# Side-chain substitutions in a minibinder against a pyruvate:ferredoxin oxidoreductase core domain-containing protein

The target is a pyruvate:ferredoxin oxidoreductase core domain-containing protein from Verrucomicrobiota.

Target sequence, possibly a single domain: MASTLSAPEVYGPEEGEVLLIGWGSTWGPIREAVDTALKNEQQLSAIHLRHIHPMPDGIDNIIEKFNKSIVIEMNDEGLYGYGQLATLLRARYANPNIHSITKTDGLGYKIREIIAGIENITGQ

Starting binder, the first template: SEEEEYEKKAEKLLEKVIKKVNEKIENEGSPNAYILQYVLIYDLPELKEKYSKKRLVKMFNVMLEILQ

Structure prediction before any mutation:
Amino acid sequence: MASTLSAPEVYGPEEGEVLLIGWGSTWGPIREAVDTALKNEQQLSAIHLRHIHPMPDGIDNIIEKFNKSIVIEMNDEGLYGYGQLATLLRARYANPNIHSITKTDGLGYKIREIIAGIENITGQ
Amino acid sequence: SEEEEYEKKAEKLLEKVIKKVNEKIENEGSPNAYILQYVLIYDLPELKEKYSKKRLVKMFNVMLEILQ
């Protein structure tokens, strides 16, 4: 039986190269980044997590359909280079290929910051 | 058997993970260590039923990497 929480819907193609994962206040900029990529005929997809306890079923299945998953966070990553959500997902799903883009300046994400972070992680 | 080998390795790694989490919390107040403590307390009981012993070994190795 599925959990009482349904998996989030994928915004953009349901499989491909990059999946963005957001929570909290990051959804607007993430959706705009996906829209921009699709206008440029580039694959980018995203999900938004409203709940992380309990974690909805099916997140692992979604992640598996993409070559890279990147968590967009506003948290301080400290010495380890990963934000809190990315750390949780890497551990829970035993998946060291879940990446993180973080910032701590208190300002919302700009689309260019998201795109630059993706390029840094994918080596484009 | 291979499953028994992975089970023993998972148990050893889990003990190491728990020890390292406690050290990082006590010595540094590490945010990552608190997150892993959450996973160990709230997620692991369910995941032990879902995951193969080989996947549990991988999970614990990822946790140790996070704690470096």
């Amino acid at each position: 039986m599925a959990s009482t929480l349904s998996a989030p819907e994928v915004y953009g193609p349901e499989e491909g190269e990059v999946l963005l994962i957001g929570w909290g206040s990051t959804w607007g900029p993430i959706r705009e980044a996906v829209d921009t990529a699709l206008k440029n005929e580039q694959q980018l997809s995203a999900i938004h997590l409203r709940h992380i306890h309990p974690m909805p079923d099916g997140i692992d299945n979604i992640i598996e359909k993409f070559n890279k998953s990147i968590v967009i966070e506003m948290n301080d990553e400290g010495l380890y280079g990963y934000g809190q959500l990315a750390t949780l997902l890497r551990a829970r799903y035993a998946n060291p290929n879940i990446h993180s883009i973080t910032k701590t300046d208190g300002l919302g994400y700009k689309i260019r910051e998201i795109i630059a972070g993706i390029e840094n992680i994918t080596g484009q | 058997s291979e499953e028994e080998e992975y089970e023993k390795k998972a148990e050893k790694l889990l003990e190491k993970v728990i020890k390292k989490v406690n050290e990082k919390i006590e010595n540094e107040g590490s945010p990552n260590a608190y997150i892993l403590q959450y996973v160990l307390i709230y997620d692991l009981p369910e995941l032990k039923e879902k995951y193969s012993k080989k996947r549990l070994v991988k999970m614990f190795n990822v946790m140790l990497e996070i704690l470096q």

No measurements enter this account; every structure and every effect on binding is predicted.

1. Under I35A/R55N/L67I, the predicted interface becomes much weaker. In the template, binder I35 rests against target Q84, T87 and L88, while binder R55 forms a salt bridge with target D60 and a hydrogen bond to the backbone of target Y93. Binder L67 has no consistent partner. The variant cannot be placed reliably on the target. Lost nonpolar surface and lost charge are both plausible causes, but their effects cannot be separated. The template is unchanged.

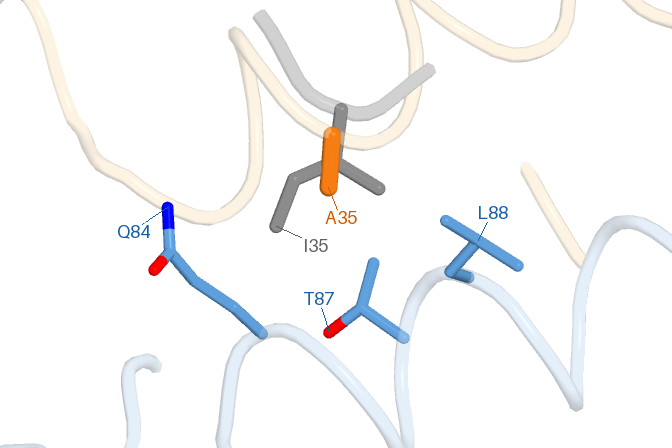
I35A near target Q84, T87 and L88, with the old side chain in gray, the new one in orange and target residues in blue. In every panel, a dashed line is a polar contact in that particular model; the description keeps to bonds found in a majority of the models.

2. N32Q/Y51A/M63I pushes predicted binding upward. In the binder's second helix, N32 hydrogen-bonds to target T87; the longer Q32 instead reaches the backbone of target D76 and Y82 and lies against Y80 and T87. Binder K24, E28 and S30 also gain contact with Y80. Binder A51 gives up the tyrosine's bond to the target R92 backbone, and I63 meets target A91 as methionine did. Binder R55 loses its links to target D60 and Y93. The closer grip on the Y80 loop may outweigh these losses, though no single substitution can be credited. This variant becomes the template.

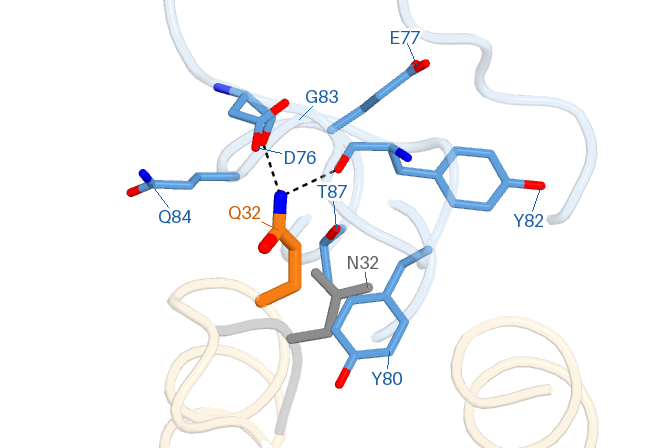
N32Q among target D76, Y80, Y82 and T87.

3. If the binder takes on V39I, its engagement with the target will likely be impaired. Binder V39, in the second helix, sits against target A91, and isoleucine touches L88 as well. The added contact brings no benefit, perhaps because the extra carbon crowds a space that valine already fills. The template keeps V39.

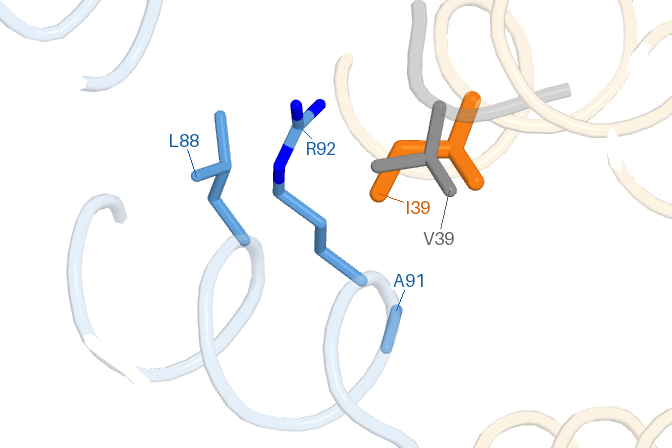
V39I beside target L88, A91 and R92.

4. The I66N variant is dropped, as it is predicted to bind much worse. Binder I66, late in the third helix, lies against target Y82. Asparagine retains that contact and adds a hydrogen bond to target R90, while binder Y38 loses its packing against target H53. These changes do not readily explain so large a decline. The amide may fit poorly here, and asparagine is also a weak helix former.

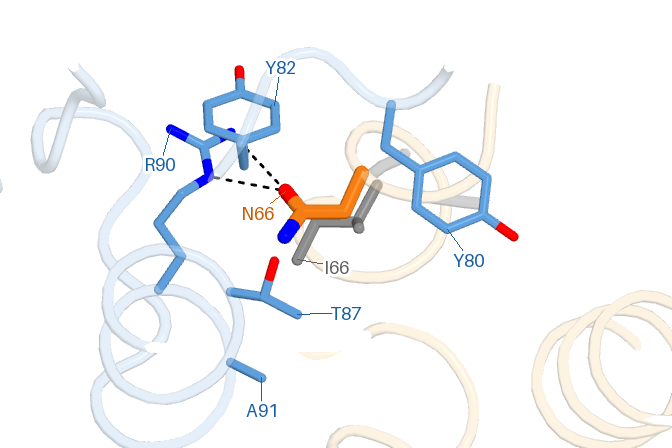
I66N near target Y82 and R90.

5. Under V39I/M59Y/V62M, the modelled interface becomes far weaker. In the template, binder V39 meets target A91, M59 only grazes target A91 and A94, and V62 lies against target R90 and A94. The variant has no dependable bound arrangement. All three side chains grow, which suggests crowding against the target's surface, and V39I is already unfavorable alone. The template stands.

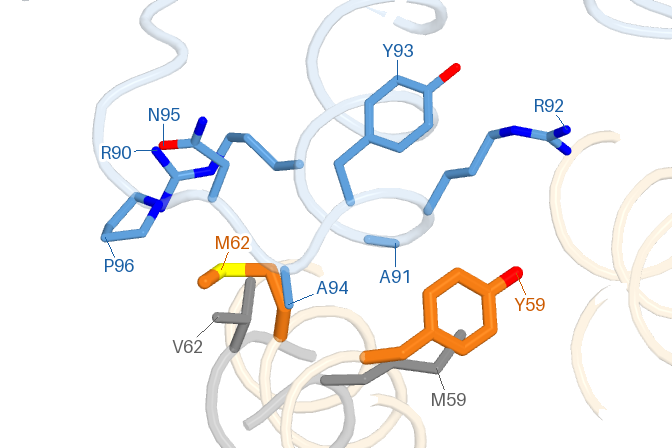
V62M and M59Y facing the target stretch from R90 to P96.

6. K24R/Q32E/Y38F pushes predicted binding sharply downward. Binder R24 adds a hydrogen bond to the lysine's contact with target Y80. Binder E32 bonds to the backbone of target L79 and Y80 in place of D76 and Y82, a shift consistent with a carboxylate that can only accept hydrogen bonds. Binder F38 still touches target H53 but lacks the hydroxyl that bonded to it. Binder S30 and P31 also lose hold of target Y80 and Q84, respectively. The fit around the loop appears disturbed, but the cause is not isolated, and the template stays.

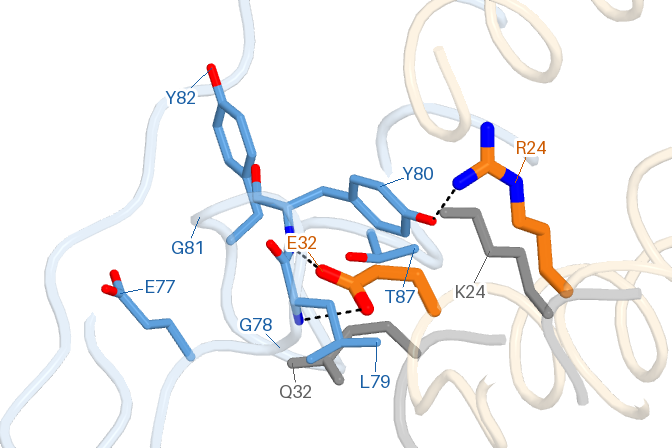
Q32E and K24R at the target loop containing G78, L79, Y80 and Y82.

7. If the binder takes on I63L, its engagement will likely be severely impaired. Both isomers contact target A91 from the third helix, so the difference shows elsewhere. Binder I66 moves from target Y82 to A91, and binder K24 and L67 part from target Y80. Moving the branch point of the side chain may change how the helix sits, loosening contacts some distance away. The template retains I63.

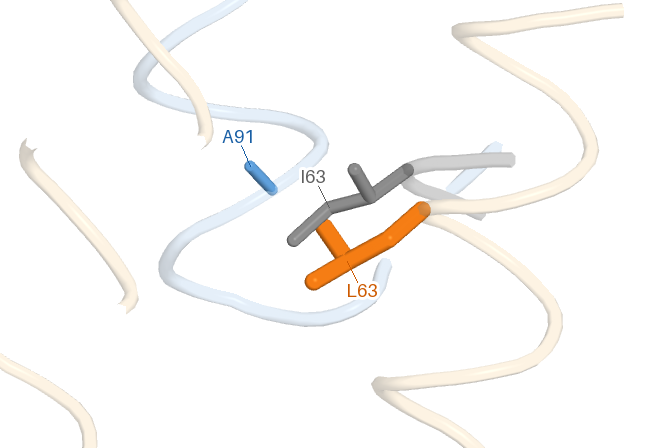
I63L opposite target A91.

8. The V62M variant is set aside, with much poorer binding predicted. Binder V62 contacts target R90 and A94, and methionine extends to N95 and P96 too. Binder Q32, Y42 and R55 gain contacts with target T87, H53 and Y93, respectively. However, binder K24 no longer rests on target Y80, and E28 and S30 lose their hydrogen bonds to it. The longer side chain may shift the binder away from this tyrosine, at a cost the new contacts do not repay.

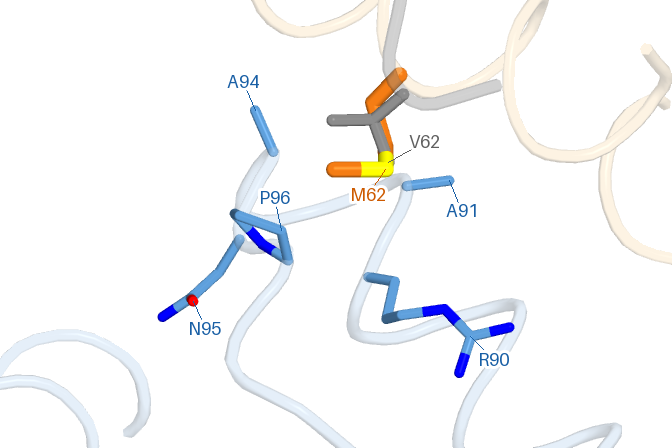
V62M beside target R90, A94, N95 and P96.

9. Under L36V/V39S/I66N, the computed interface becomes much weaker. Binder L36, V39 and I66 provide nonpolar contact with target T87, A91 and Y82, respectively. The variant shortens the first, makes the other two polar, and yields no reliable complex. Since I66N alone is strongly unfavorable, the result says little about the other substitutions. The template is retained.

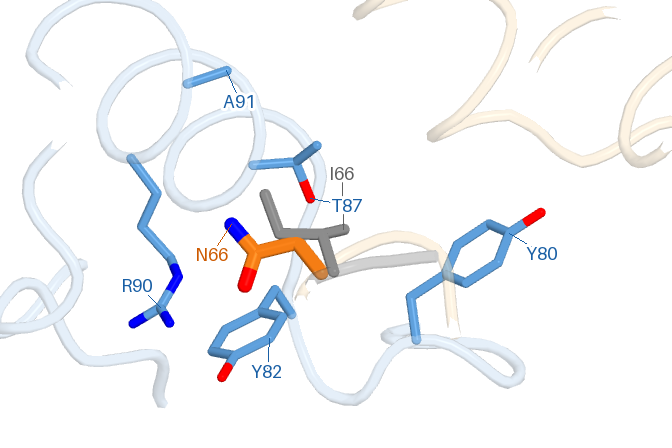
I66N near target Y82 and R90, with the variant laid onto the template's pose.

10. E28V/L36P/Y38R drives predicted binding far downward. In the template, binder E28 hydrogen-bonds to target Y80, L36 rests on target T87, and Y38 bonds to target H53. No credible placement emerges for the variant. Valine cannot make the glutamate's bond, proline is likely to disrupt the second helix, and arginine replaces a ring with a flexible charged chain. Any of these could contribute, and none is carried forward.

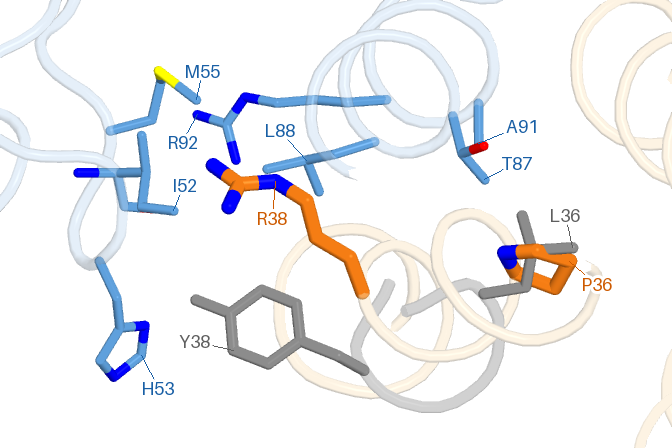
Y38R and L36P near target H53, T87 and L88, with the variant laid onto the template's pose.

11. If the binder takes on I66S, its engagement will likely be enhanced. Serine trades the isoleucine's contact with target Y82 for a hydrogen bond to target R90, and binder V62 gains contact with target N95. Asparagine also bonds to R90 from this position yet fares much worse, so the bond alone cannot be the explanation. The smaller serine may supply it while letting the third helix settle more closely. This variant becomes the template.

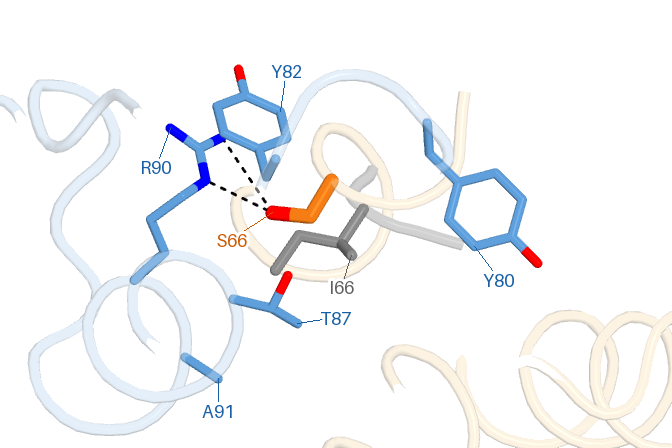
I66S near target Y82 and R90.

12. The D43G variant is discarded, being predicted to bind far worse. Binder D43, in the second helix, forms a salt bridge with target R92. With glycine there, the binder has no well-defined position on the target. The charge pair probably helps anchor it, although glycine may also destabilize the helix.

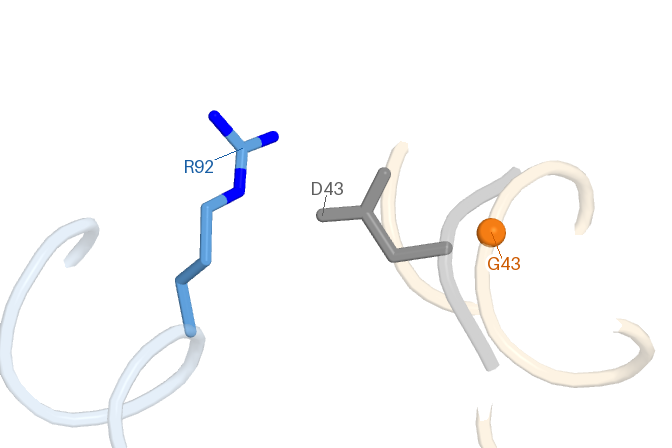
D43G opposite target R92, with the variant laid onto the template's pose.

13. Under E28N/Q32R/D43Q, the predicted interface becomes far weaker. In the template, binder E28 bonds to target Y80, Q32 to the target Y82 backbone, and D43 to target R92. The variant removes two negative charges, puts a bulky positive one beside the loop, and cannot be docked with confidence. The result agrees with a need for the R92 salt bridge but does not test it separately. The template stays.

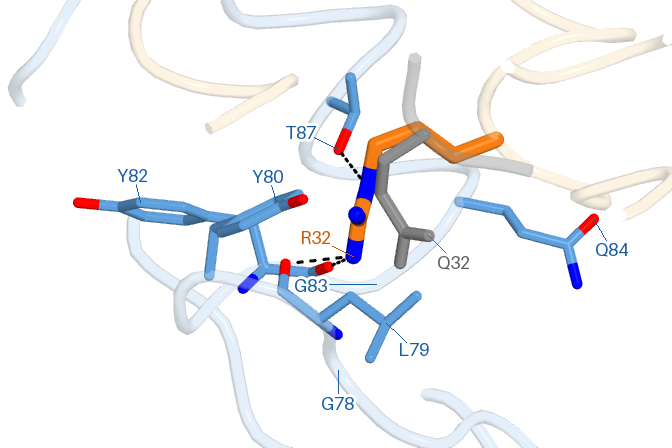
Q32R among target Y80, Y82, Q84 and T87.

14. V62L/S66A/Q68L pushes modelled binding steeply downward. Binder L62 keeps the valine's contacts with target A94, N95 and P96 but leaves R90. Binder A66 cannot make the serine's hydrogen bond to R90, and binder E65 loses its salt bridge to the same arginine. The binder's terminal residue merely brushes the target as either glutamine or leucine, while binder K24 separates from target Y80. Release of R90 is a plausible cause, though no one substitution can be blamed. The template is kept.

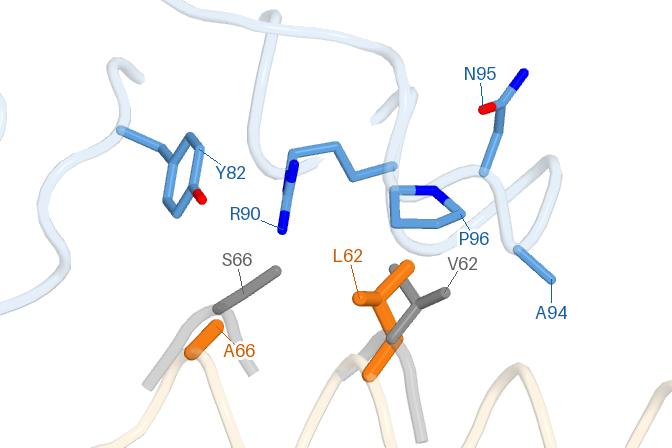
V62L and S66A near target Y82, R90, A94 and P96.

15. If the binder takes on R55M, its engagement will likely be greatly impaired. In the current template, binder R55, early in the third helix, hydrogen-bonds to the backbone of target R92 and lies against A94. Methionine cannot donate that bond and scarcely reaches A94. A long side chain thus seems insufficient without a polar tip, and R55 remains.

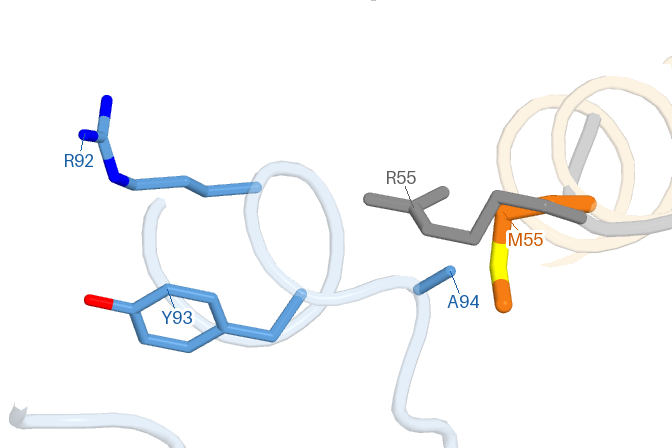
R55M beside target R92, Y93 and A94.

16. The I35A variant is dropped, with weaker binding predicted. Binder I35 covers target Q84 and L88, whereas alanine reaches only L88. Binder D43 gains packing against target R92, but binder V62 and L67 lose contact with target N95 and Y80, respectively. The isoleucine's bulk probably helps seat the second helix. The decline is milder than in the first variant, which has further substitutions and a different template.

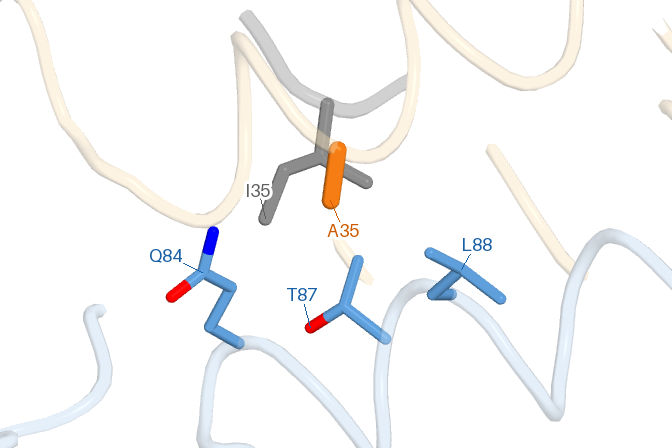
I35A near target Q84, T87 and L88.

The best design overall is variant 11, which carries N32Q/Y51A/M63I/I66S. It has a confidently modelled interface and is predicted to bind far better than the starting binder.

Final binder: SEEEEYEKKAEKLLEKVIKKVNEKIENEGSPQAYILQYVLIYDLPELKEKASKKRLVKMFNVILESLQ

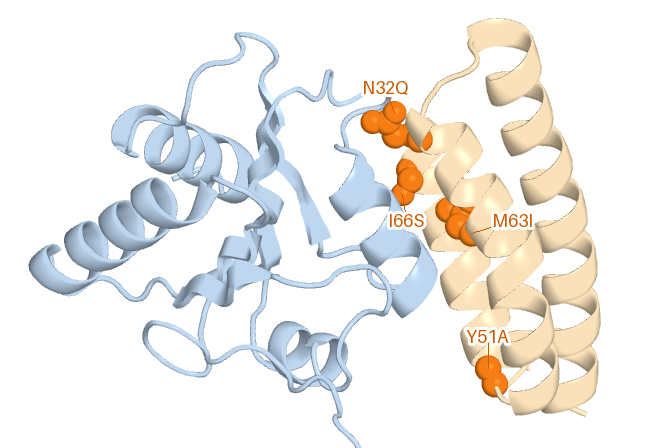
The final complex, with the target in pale blue, the binder in pale orange and the side chains that differ from the start as orange spheres.

The predictions favor a binder that holds both the target's Y80 loop and the stretch from Q84 to P96. At the loop, binder K24, E28, S30, Q32 and L67 surround target Y80, with E28 and S30 supplying hydrogen bonds and the Q32 amide bonding to the Y82 backbone. Several unfavorable variants loosen this cluster, even from a distance.

Along the target helix and the loop after it, the predictions favor closely fitted aliphatic side chains on the binder: isoleucine at 35 against Q84 and L88, valine at 39 and isoleucine at 63 against A91, and valine at 62 against R90 and A94 through P96. The target's arginines call for polar partners. Binder D43 pairs with R92, binder R55 bonds to its backbone, and binder E65 and the small S66 engage R90.

The changes to avoid, by these predictions, are enlarging binder positions 39 or 62, trimming 35, placing leucine at 63 or asparagine at 66, and removing the charged side chains at 43 or 55. An added contact helps little if it appears to unseat the rest of the interface.